Side-chain preferences of an antibody Fv against acyl carrier protein

A charged, polar protein surface is already well served by water, and a binder must compensate for each hydrated group it buries. The site considered here, on a bacterial acyl carrier protein, poses this problem across helices and loops that mix carboxylates with basic side chains, amides and small nonpolar patches. Every structure and every effect on binding described below is computed rather than measured.

The target sequence is MTIETKVRKIIAEKIPGIDVEDVVPQASLIEDLGADSLTIVELIMSMEEVFEIEIDDDQAEKLSTVQDIYDFIASKS

The starting antibody Fv is VH: QVQLVQSGAEVKKPGASVKVSCKAFGYTFTDSRIHWVRQAPGQGLEWVGWISPEDGETNYAQKFQGRVTMTRDTSISTAYMELSRLRSDDTAVYYCARLDDDDLVLAIWGQGTMVTVSS VL: DIQMTQSPSSVSASVGDRVTIACRASESIDNWLNWYQQRPGKAPQLLIYAADILQSGVPSRFSGSGSGTDFTLTINSLQPEDFATYYCQQNGFRTRTFGGGTKLEIK

Modelled complex:
């Protein structure tokens, strides 16, 4: 399973009411996918656990789209 | 075993409509979107759209917007694609397909339904 | 809708040849691109996903490369079973767009 597929599945699991096929790179987590601030925190924690990385608060603030998450995780590999 | 089985070939006149069915076997029908892809004789693949069987949400390629209607009947695990105001260039094999869960790619395809539009 | 342009539309080659097929997206799709093989009278079959990952059971003579807008499929040392039509497809949007196809014919 690719990094991209893992990221899409985690996002679809944590944001209620969306399909994995809706999780496209340009989608905004808040505006397009409907995540609230608690969901964003849970997503960050899940990404940290699954990919065994650390995401500090400054870095987390820059993760607004699906592509932003993928790019950040790819930069840490 | 996961399988998609489509209705038989259709012959239609220009201006008519056609409705193709796609019955799902071996999985929970509402868990996966059904995509429709067509292929004119000797030509390439053309994505038509998808339907989400859970809630009936659809998304159509711009070219087909206004002429295609996708529906489903969850009680018989069947998706439908209806194309209206048929033209001779709508002659094609119409496939239904779904994702492989692991790779998010269209890996499970129906056998295809030939639709012929002739005067 | 995003457009996918494939080239060449056909290529003639011999068993043992190396063939390269190109695919260009009208907008960046990063690595969200798949390659399919279709034999006459059959439904398409997945070869490569995520631009460069071979599907299970696909021979290593197939490879993919590229990201952003420009992608290639390479087939090293063609075998008789490789004569088919090849399609790229994007899944970086809620729509899915196929390229126009490249027909690989025996010379």
């Amino acid at each position: 399973m690719t990094i991209e597929t893992k990221v899409r599945k985690i996002i679809a699991e944590k944001i209620p009411g969306i399909d994995v096929e809706d999780v496209v790179p340009q989608a905004s987590l808040i505006e397009d996918l409907g995540a609230d601030s608690l969901t964003i925190v849970e997503l960050i924690m899940s990404m940290e656990e699954v990919f065994e990385i650390e995401i500090d608060d400054d870095q987390a603030e820059k993760l607004s789209t699906v592509q932003d998450i993928y790019d950040f995780i790819a930069s840490k590999s | 075993q996961v399988q998609l089985v489509q209705s038989g070939a259709e012959v239609k006149k220009p201006g008519a409509s056609v409705k193709v069915s796609c019955k799902a076997f071996g999985y929970t029908f509402t868990d996966s979107r059904i995509h429709w892809v067509r292929q004119a004789p000797g030509q390439g693949l053309e994505w038509v759209g998808w339907i989400s069987p859970e809630d009936g949400e659809t998304n159509y390629a711009q070219k087909f917007q206004g002429r295609v209607t996708m529906t489903r009947d969850t009680s018989i695990s069947t998706a439908y694609m209806e194309l209206s105001r048929l033209r001779s260039d709508d002659t094609a094999v119409y496939y239904c397909a779904r994702l492989d869960d692991d790779d998010l790619v269209l890996a499970i395809w129906g056998q295809g339904t030939m639709v012929t539009v002739s005067s | 809708d995003i457009q996918m342009t494939q080239s060449p539309s056909s290529v003639s080659a011999s068993v043992g040849d190396r063939v390269t097929i190109a695919c260009r997206a009208s907008e960046s799709i990063d690595n969200w691109l798949n390659w399919y093989q279709q034999r006459p009278g059959k439904a398409p079959q997945l070869l490569i996903y995520a631009a460069d990952i071979l599907q299970s059971g696909v021979p290593s003579r197939f490879s993919g490369s590229g990201s952003g807008t420009d992608f290639t499929l390479t087939i090293n040392s063609l075998q008789p079973e490789d004569f088919a039509t090849y399609y790229c497809q994007q899944n970086g949007f809620r729509t899915r767009t196929f390229g126009g196809g490249t027909k690989l014919e025996i010379k």

Numbering is sequential along each chain and follows no antibody scheme. Binder residues are labelled VH or VL, and each mutant is made from, and compared with, the working design, meaning the best so far.

The first mutant changes S to R at position 32 of VH, in CDR-H1, where serine makes no lasting contact with the target. It would seem that this leaves predicted affinity higher, and the mutant becomes the working design. The arginine has no regular partner either, although hydrogen bonds appear from the VH D102 backbone to target K9 and from VL N31 to target Y70. Longer-range attraction to the acidic target is a plausible reason.

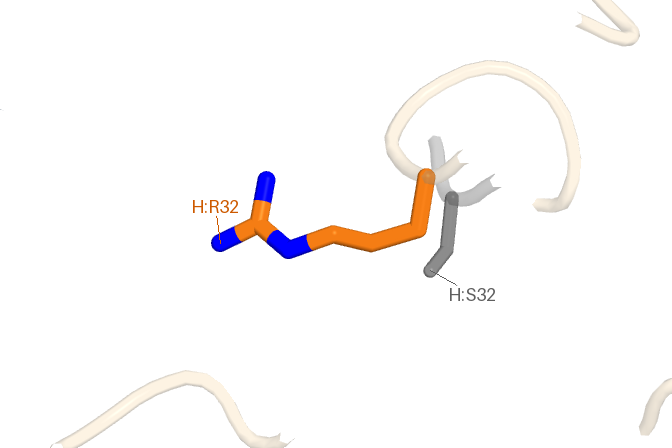
S to R at VH position 32, with no target residue near enough to draw; close-ups show old side chains in gray, new ones in orange and target residues in blue. These views use one predicted model apiece and draw its polar contacts as dashes; the text goes by what most predictions agree on, which may be fewer bonds.

In CDR-L3 of VL, G to K at position 92 is paired with R to N at position 94. The glycine backbone hydrogen-bonds to target Q26, and the arginine forms a salt bridge with target D22. In the model, this looks like neither a better nor a worse binder than the working design, which is retained. The lysine rests against target P25 while the asparagine only grazes the surface, so a gain may offset a loss.

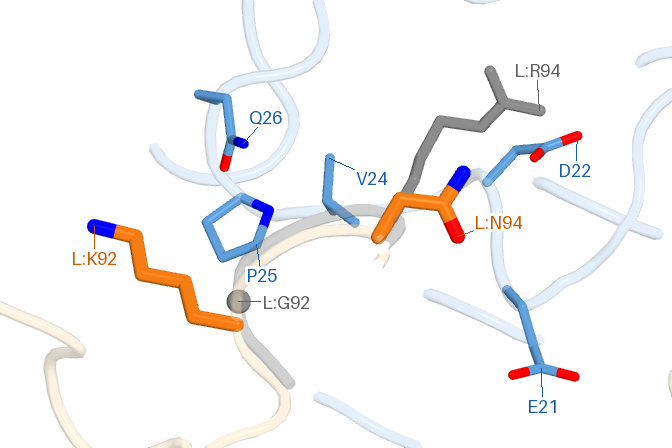
G to K at VL position 92 and R to N at VL position 94, with target E21, D22, P25 and Q26.

The next mutant combines R to P at position 33 and L to K at position 104 of VH. The arginine pairs with target D19 and D22 and lies against E21; the leucine, in CDR-H3, covers target T5, K9 and V20. With both substitutions, the complex is expected to be far less stable. No reliable binding geometry emerges, so lost salt bridges, a constrained backbone and lysine near target K9 remain only possible causes.

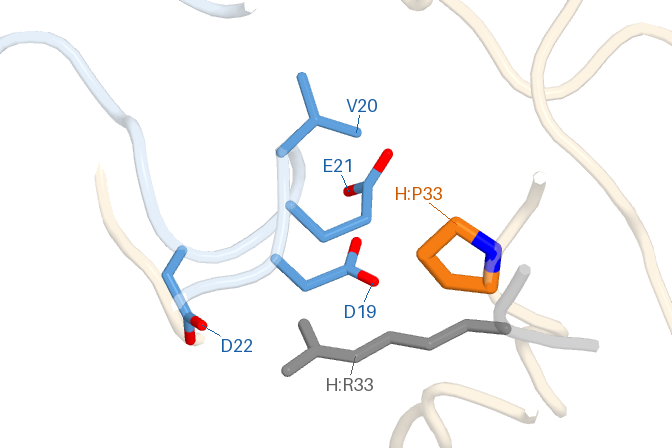
R to P at VH position 33, with target D19, V20, E21 and D22.

R to D at VH position 33 replaces the same salt-bridging arginine, alongside W to R at VL position 32, whose CDR-L1 ring contacts target E4, R8 and P25. Following these substitutions, predicted binding is greatly reduced. The binder cannot be placed with confidence, but aspartate would probably repel the target carboxylates, and aromatic packing is also given up.

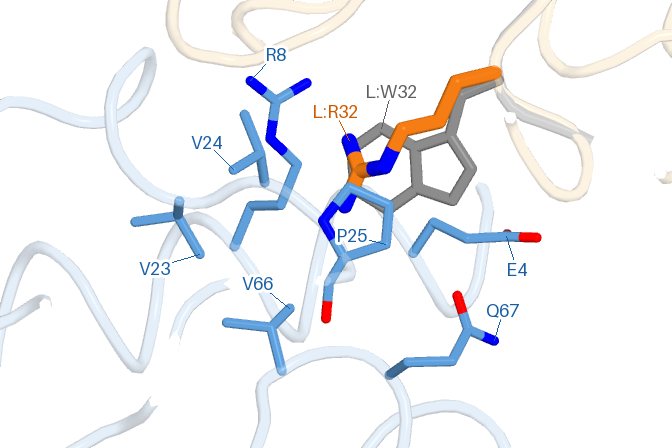
W to R at VL position 32, laid onto the working design's pose, with target E4, R8 and P25.

Another mutant shrinks two side chains, with L to V at VH position 104, over target T5, K9 and V20, and W to F at VL position 32, over target E4, R8 and P25. This appears to leave computed affinity lower. Phenylalanine keeps the tryptophan's partners and adds target Y70, but valine reaches only T5, and CDR-L1 hydrogen bonds to target Q67 and Y70 disappear. Either loss could contribute.

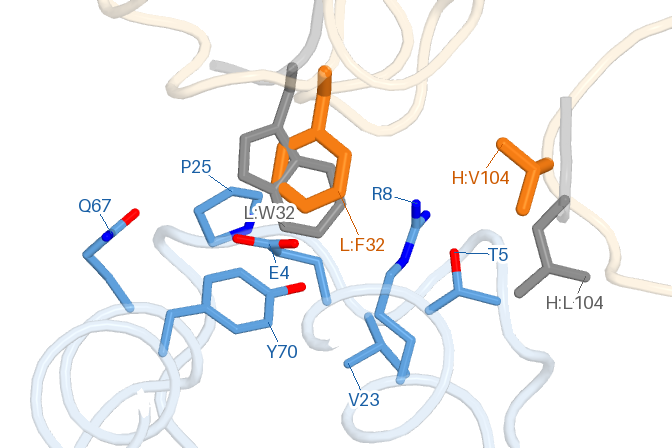
W to F at VL position 32 and L to V at VH position 104, with target E4, T5, R8, P25 and Y70.

R to E at VH position 33, opposite target D19 and D22, comes with Y to P at position 49 and F to N at position 93 of VL. The framework tyrosine brushes target T2, and the phenylalanine lies against target Q26. This mutant is modelled as a far worse binder than the working design. Its contacts are uncertain, though charge repulsion and a framework disturbed by proline are both reasonable suspects.

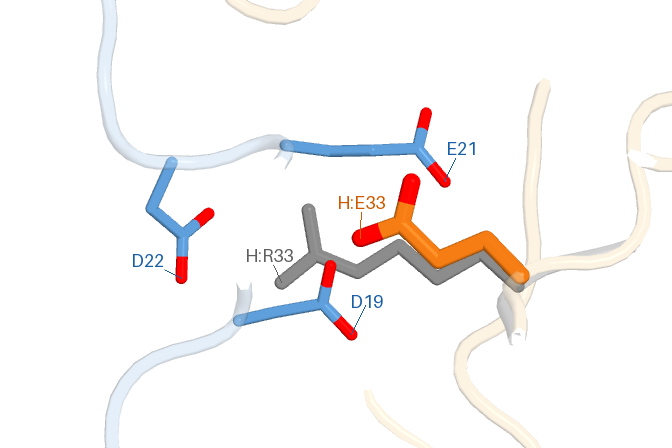
R to E at VH position 33, laid onto the working design's pose, with target D19, E21 and D22.

VL next receives D to T at position 30, W to F at position 32 and F to G at position 93. The aspartate hydrogen-bonds to target Q67 near the like-charged D71, while the rings cover target E4, R8, P25 and Q26. Assuming the binder acquires all three, the complex is predicted to be less stable. Threonine keeps the hydrogen bond and phenylalanine adds target Y70, but both the packing on target Q26 and its bond to the VL G92 backbone vanish. A looser CDR-L3 may be responsible.

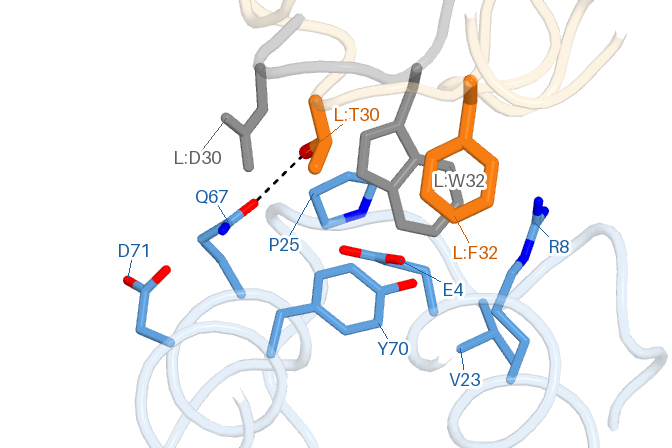
W to F at VL position 32 and D to T at VL position 30, with target P25, Q67, Y70 and D71.

W to F at position 32 of VL is then paired with G to Y at position 92, altering the ring on target E4, R8 and P25 and the glycine bonded to target Q26. Following this pair, predicted binding is greatly enhanced, and both are carried forward. Phenylalanine contacts target E4, P25 and Y70, and tyrosine joins it on P25. Aromatic faces stack well against proline, and the smaller ring at position 32 may make room for the tyrosine, although neither substitution is tested alone.

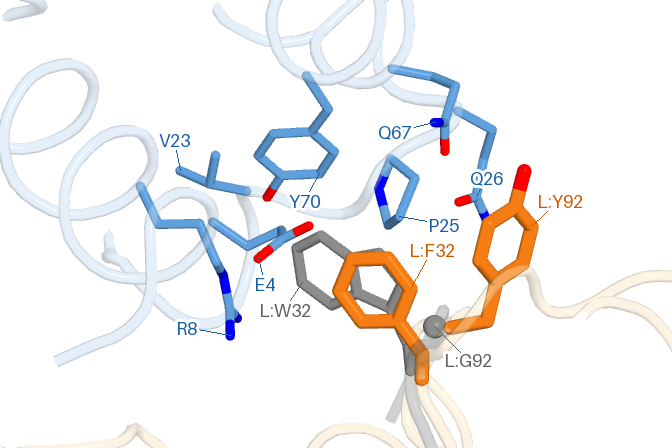
W to F at VL position 32 and G to Y at VL position 92, with target E4, P25, Q26 and Y70.

D to G at position 100 of VH removes a CDR-H3 side chain with no persistent target contact. It would seem that this lowers predicted affinity. Glycine makes no contact either, and the new ones elsewhere, VH H35 packing with target E21 and the VH D102 backbone bonding to target T5, do not explain the result. Added loop flexibility might.

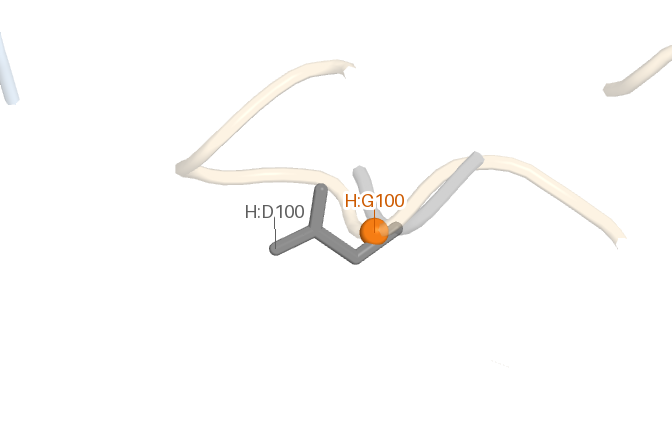
D to G at VH position 100, with no target residue close enough to show.

D to N at VH position 102 is combined with Y to V at VL position 92. The aspartate skims target M1, T5 and K9, and the tyrosine sits on target P25. By computation, this looks like a much worse binder than the working design. It adopts a different pose, with asparagine hydrogen-bonding to target T5 and, through backbone, R8, while valine finds no steady partner. Losing the ring on P25 may matter, but the two effects cannot be separated.

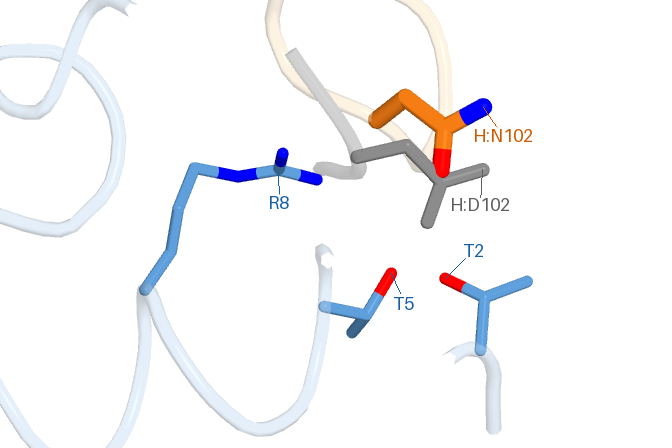
D to N at VH position 102, with the old binder laid onto the new pose beside target T2, T5 and R8.

D to N at position 55 of VH neutralises a CDR-H2 residue that does not engage the target. With this substitution, the complex is expected to be about as stable as before, and the working design stands. Asparagine is equally unengaged, suggesting that this charge is too remote to matter.

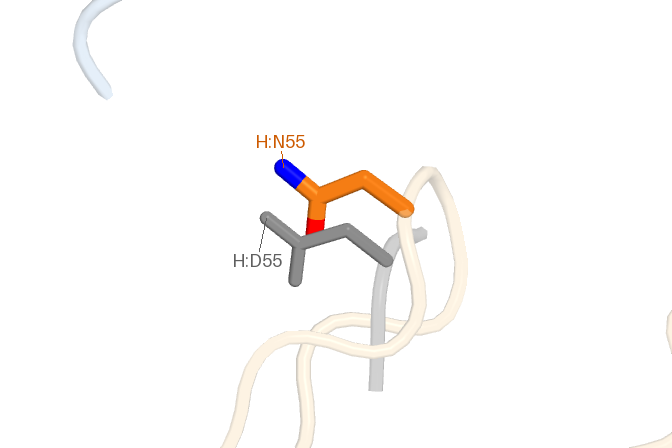
D to N at VH position 55, with no target residue within drawing distance.

L to Y at position 104 of VH enlarges the side chain now lying among target T5, R8, K9 and V20. Following the substitution, modelled binding is reduced. Tyrosine keeps T5, R8 and V20, but target K9 loses both this packing and its hydrogen bond to the VH D101 backbone. The rigid ring probably fits less well than leucine and displaces the adjacent loop.

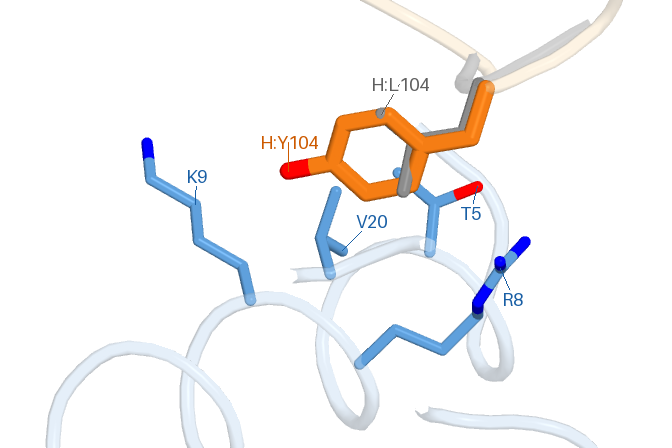
L to Y at VH position 104, with target T5, R8, K9 and V20.

The same leucine is shortened by L to V at VH position 104, together with L to V at position 33 and R to L at position 96 of VL. VL L33 has no regular target contact, and VL R96 now only grazes target E21. These changes appear to leave predicted affinity far lower. VH V104 scarcely reaches target R8, neither new VL residue engages, and the VH D101 bond to target K9 is lost. Poorer CDR-H3 packing is a likely contributor.

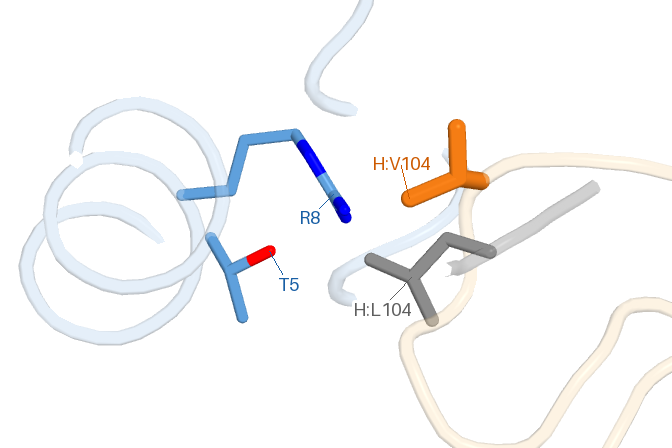
L to V at VH position 104, with the old binder laid onto the new pose beside target T5 and R8.

Within VH, R to L at position 33, D to Q at position 102 and L to Y at position 104 are made together. The old residues supply, respectively, salt bridges to target D19 and D22, glancing contacts around target T5, and packing on target T5, R8, K9 and V20. The mutant is predicted to be a far worse binder than the working design. No dependable pose results; presumably the lost charge pairing compounds the cost seen with tyrosine alone.

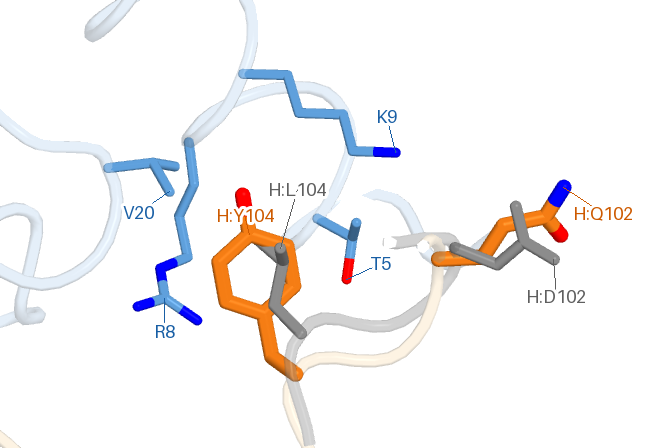
L to Y at VH position 104 and D to Q at VH position 102, laid onto the working design's pose, with target T5, R8, K9 and V20.

D to T at position 30 of VL is next made alone, where aspartate now has only marginal contact with target Q67. Assuming this change, the modelled complex is about as stable as before, and the working design is unchanged. Threonine touches Q67 just as lightly, consistent with a tolerant position at the rim.

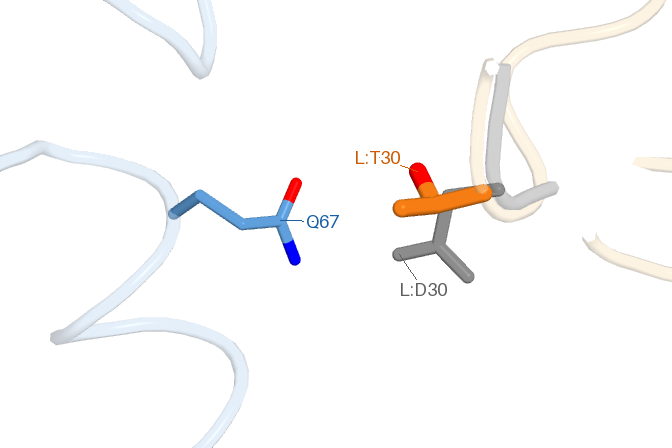
D to T at VL position 30, with target Q67.

H to Q at position 35 and D to L at position 102 of VH accompany Y to R at VL position 92. The histidine hydrogen-bonds to target E21, the aspartate skims target M1, T5 and K9, and the tyrosine covers target P25. Following these substitutions, computed binding is sharply reduced. The geometry is too uncertain to assign new contacts, but disturbing the holds on E21 and P25 together could account for the loss.

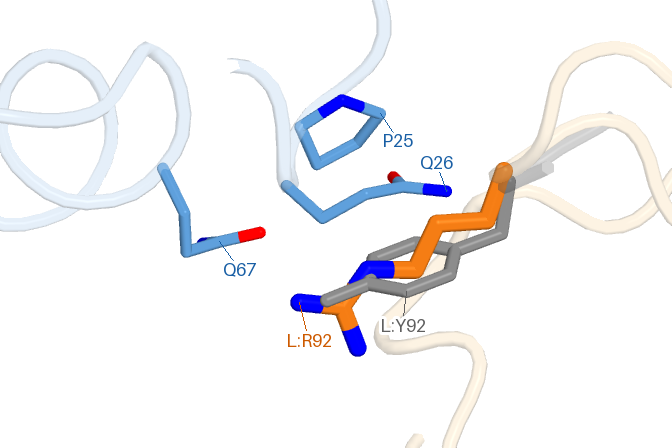
Y to R at VL position 92, laid onto the working design's pose, with target P25, Q26 and Q67.

In VL, D to T at position 30 is joined by F to T at position 93 and R to L at position 96. The phenylalanine lies on target Q26, while the aspartate and arginine merely brush target Q67 and E21, respectively. It would seem that the set leaves predicted affinity higher, and all three enter the working design. VL T30 packs against and hydrogen-bonds to target Q67, VL T93 keeps target Q26, and VL L96 has no steady contact. VL Y92 gains packing and a backbone-to-backbone hydrogen bond with Q26, and VH R32 forms a salt bridge with target E21 as VH R33 loses its bridge to D19. Since threonine at position 30 is neutral alone, the gain probably involves a better-seated CDR-L3.

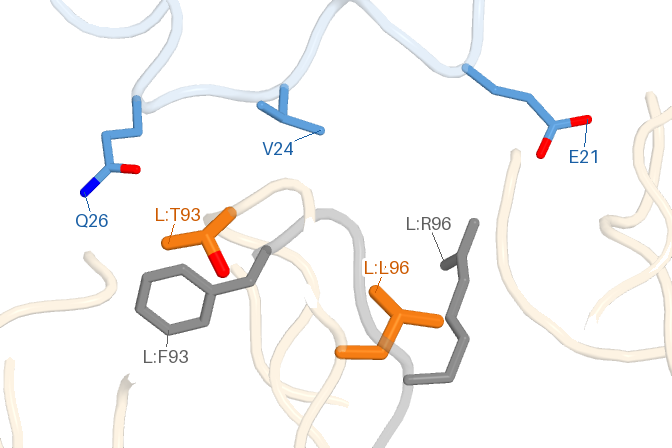
F to T at VL position 93 and R to L at VL position 96, with target E21, V24 and Q26.

L to K at VH position 99, against target E21, is combined with F to L at position 32 and Y to K at position 92 of VL, whose rings share target P25. In the prediction, this looks like a far worse binder than the working design. The pose shifts: VH K99 stays on E21, but VL L32 moves to target Q26 and D32, and VL K92 bonds to target D32 and the E31 backbone. These contacts apparently cannot replace the packing on P25 and the lost bonds from VH R32 and H35 to target E21.

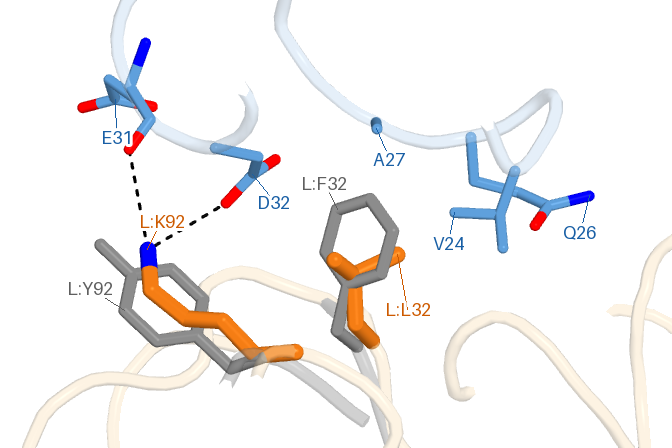
F to L at VL position 32 and Y to K at VL position 92, with the old binder laid onto the new pose beside target Q26, E31 and D32.

The best design overall therefore carries R32 in VH and T30, F32, Y92, T93 and L96 in VL. It is predicted to bind far better than the starting Fv, through a confidently modelled interface.

Its sequence is VH: QVQLVQSGAEVKKPGASVKVSCKAFGYTFTDRRIHWVRQAPGQGLEWVGWISPEDGETNYAQKFQGRVTMTRDTSISTAYMELSRLRSDDTAVYYCARLDDDDLVLAIWGQGTMVTVSS VL: DIQMTQSPSSVSASVGDRVTIACRASESITNFLNWYQQRPGKAPQLLIYAADILQSGVPSRFSGSGSGTDFTLTINSLQPEDFATYYCQQNYTRTLTFGGGTKLEIK

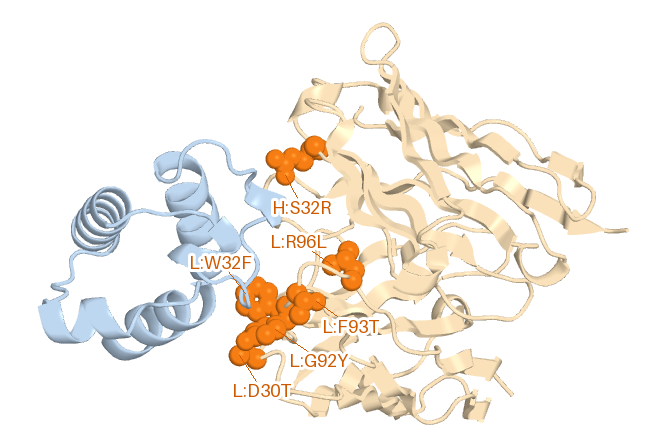
The whole final complex, with the target in pale blue, the binder in pale orange and side chains that differ from the start as orange spheres.

Against target D19, E21 and D22, the predictions favor positive charge and hydrogen-bond donors in CDR-H1, namely VH R32, R33 and H35, with VH L99 packing alongside. Over target T5, R8 and V20 they favor leucine at VH position 104, in a loop that retains VH D100 and the VH D101 backbone bond to target K9. Around target P25 they favor the aromatic pair VL F32 and Y92, flanked by small polar side chains, VL T30 on target Q67 and VL T93 on target Q26.

The predictions disfavor glycine at VH position 100 and tyrosine at VH position 104. On the less direct evidence of combined substitutions, they also argue against removing VH R33, shortening or charging VH L104, placing glycine at VL position 93, or giving up the rings on target P25. Added positive charge is favored only selectively, where the close packing of the interface is preserved.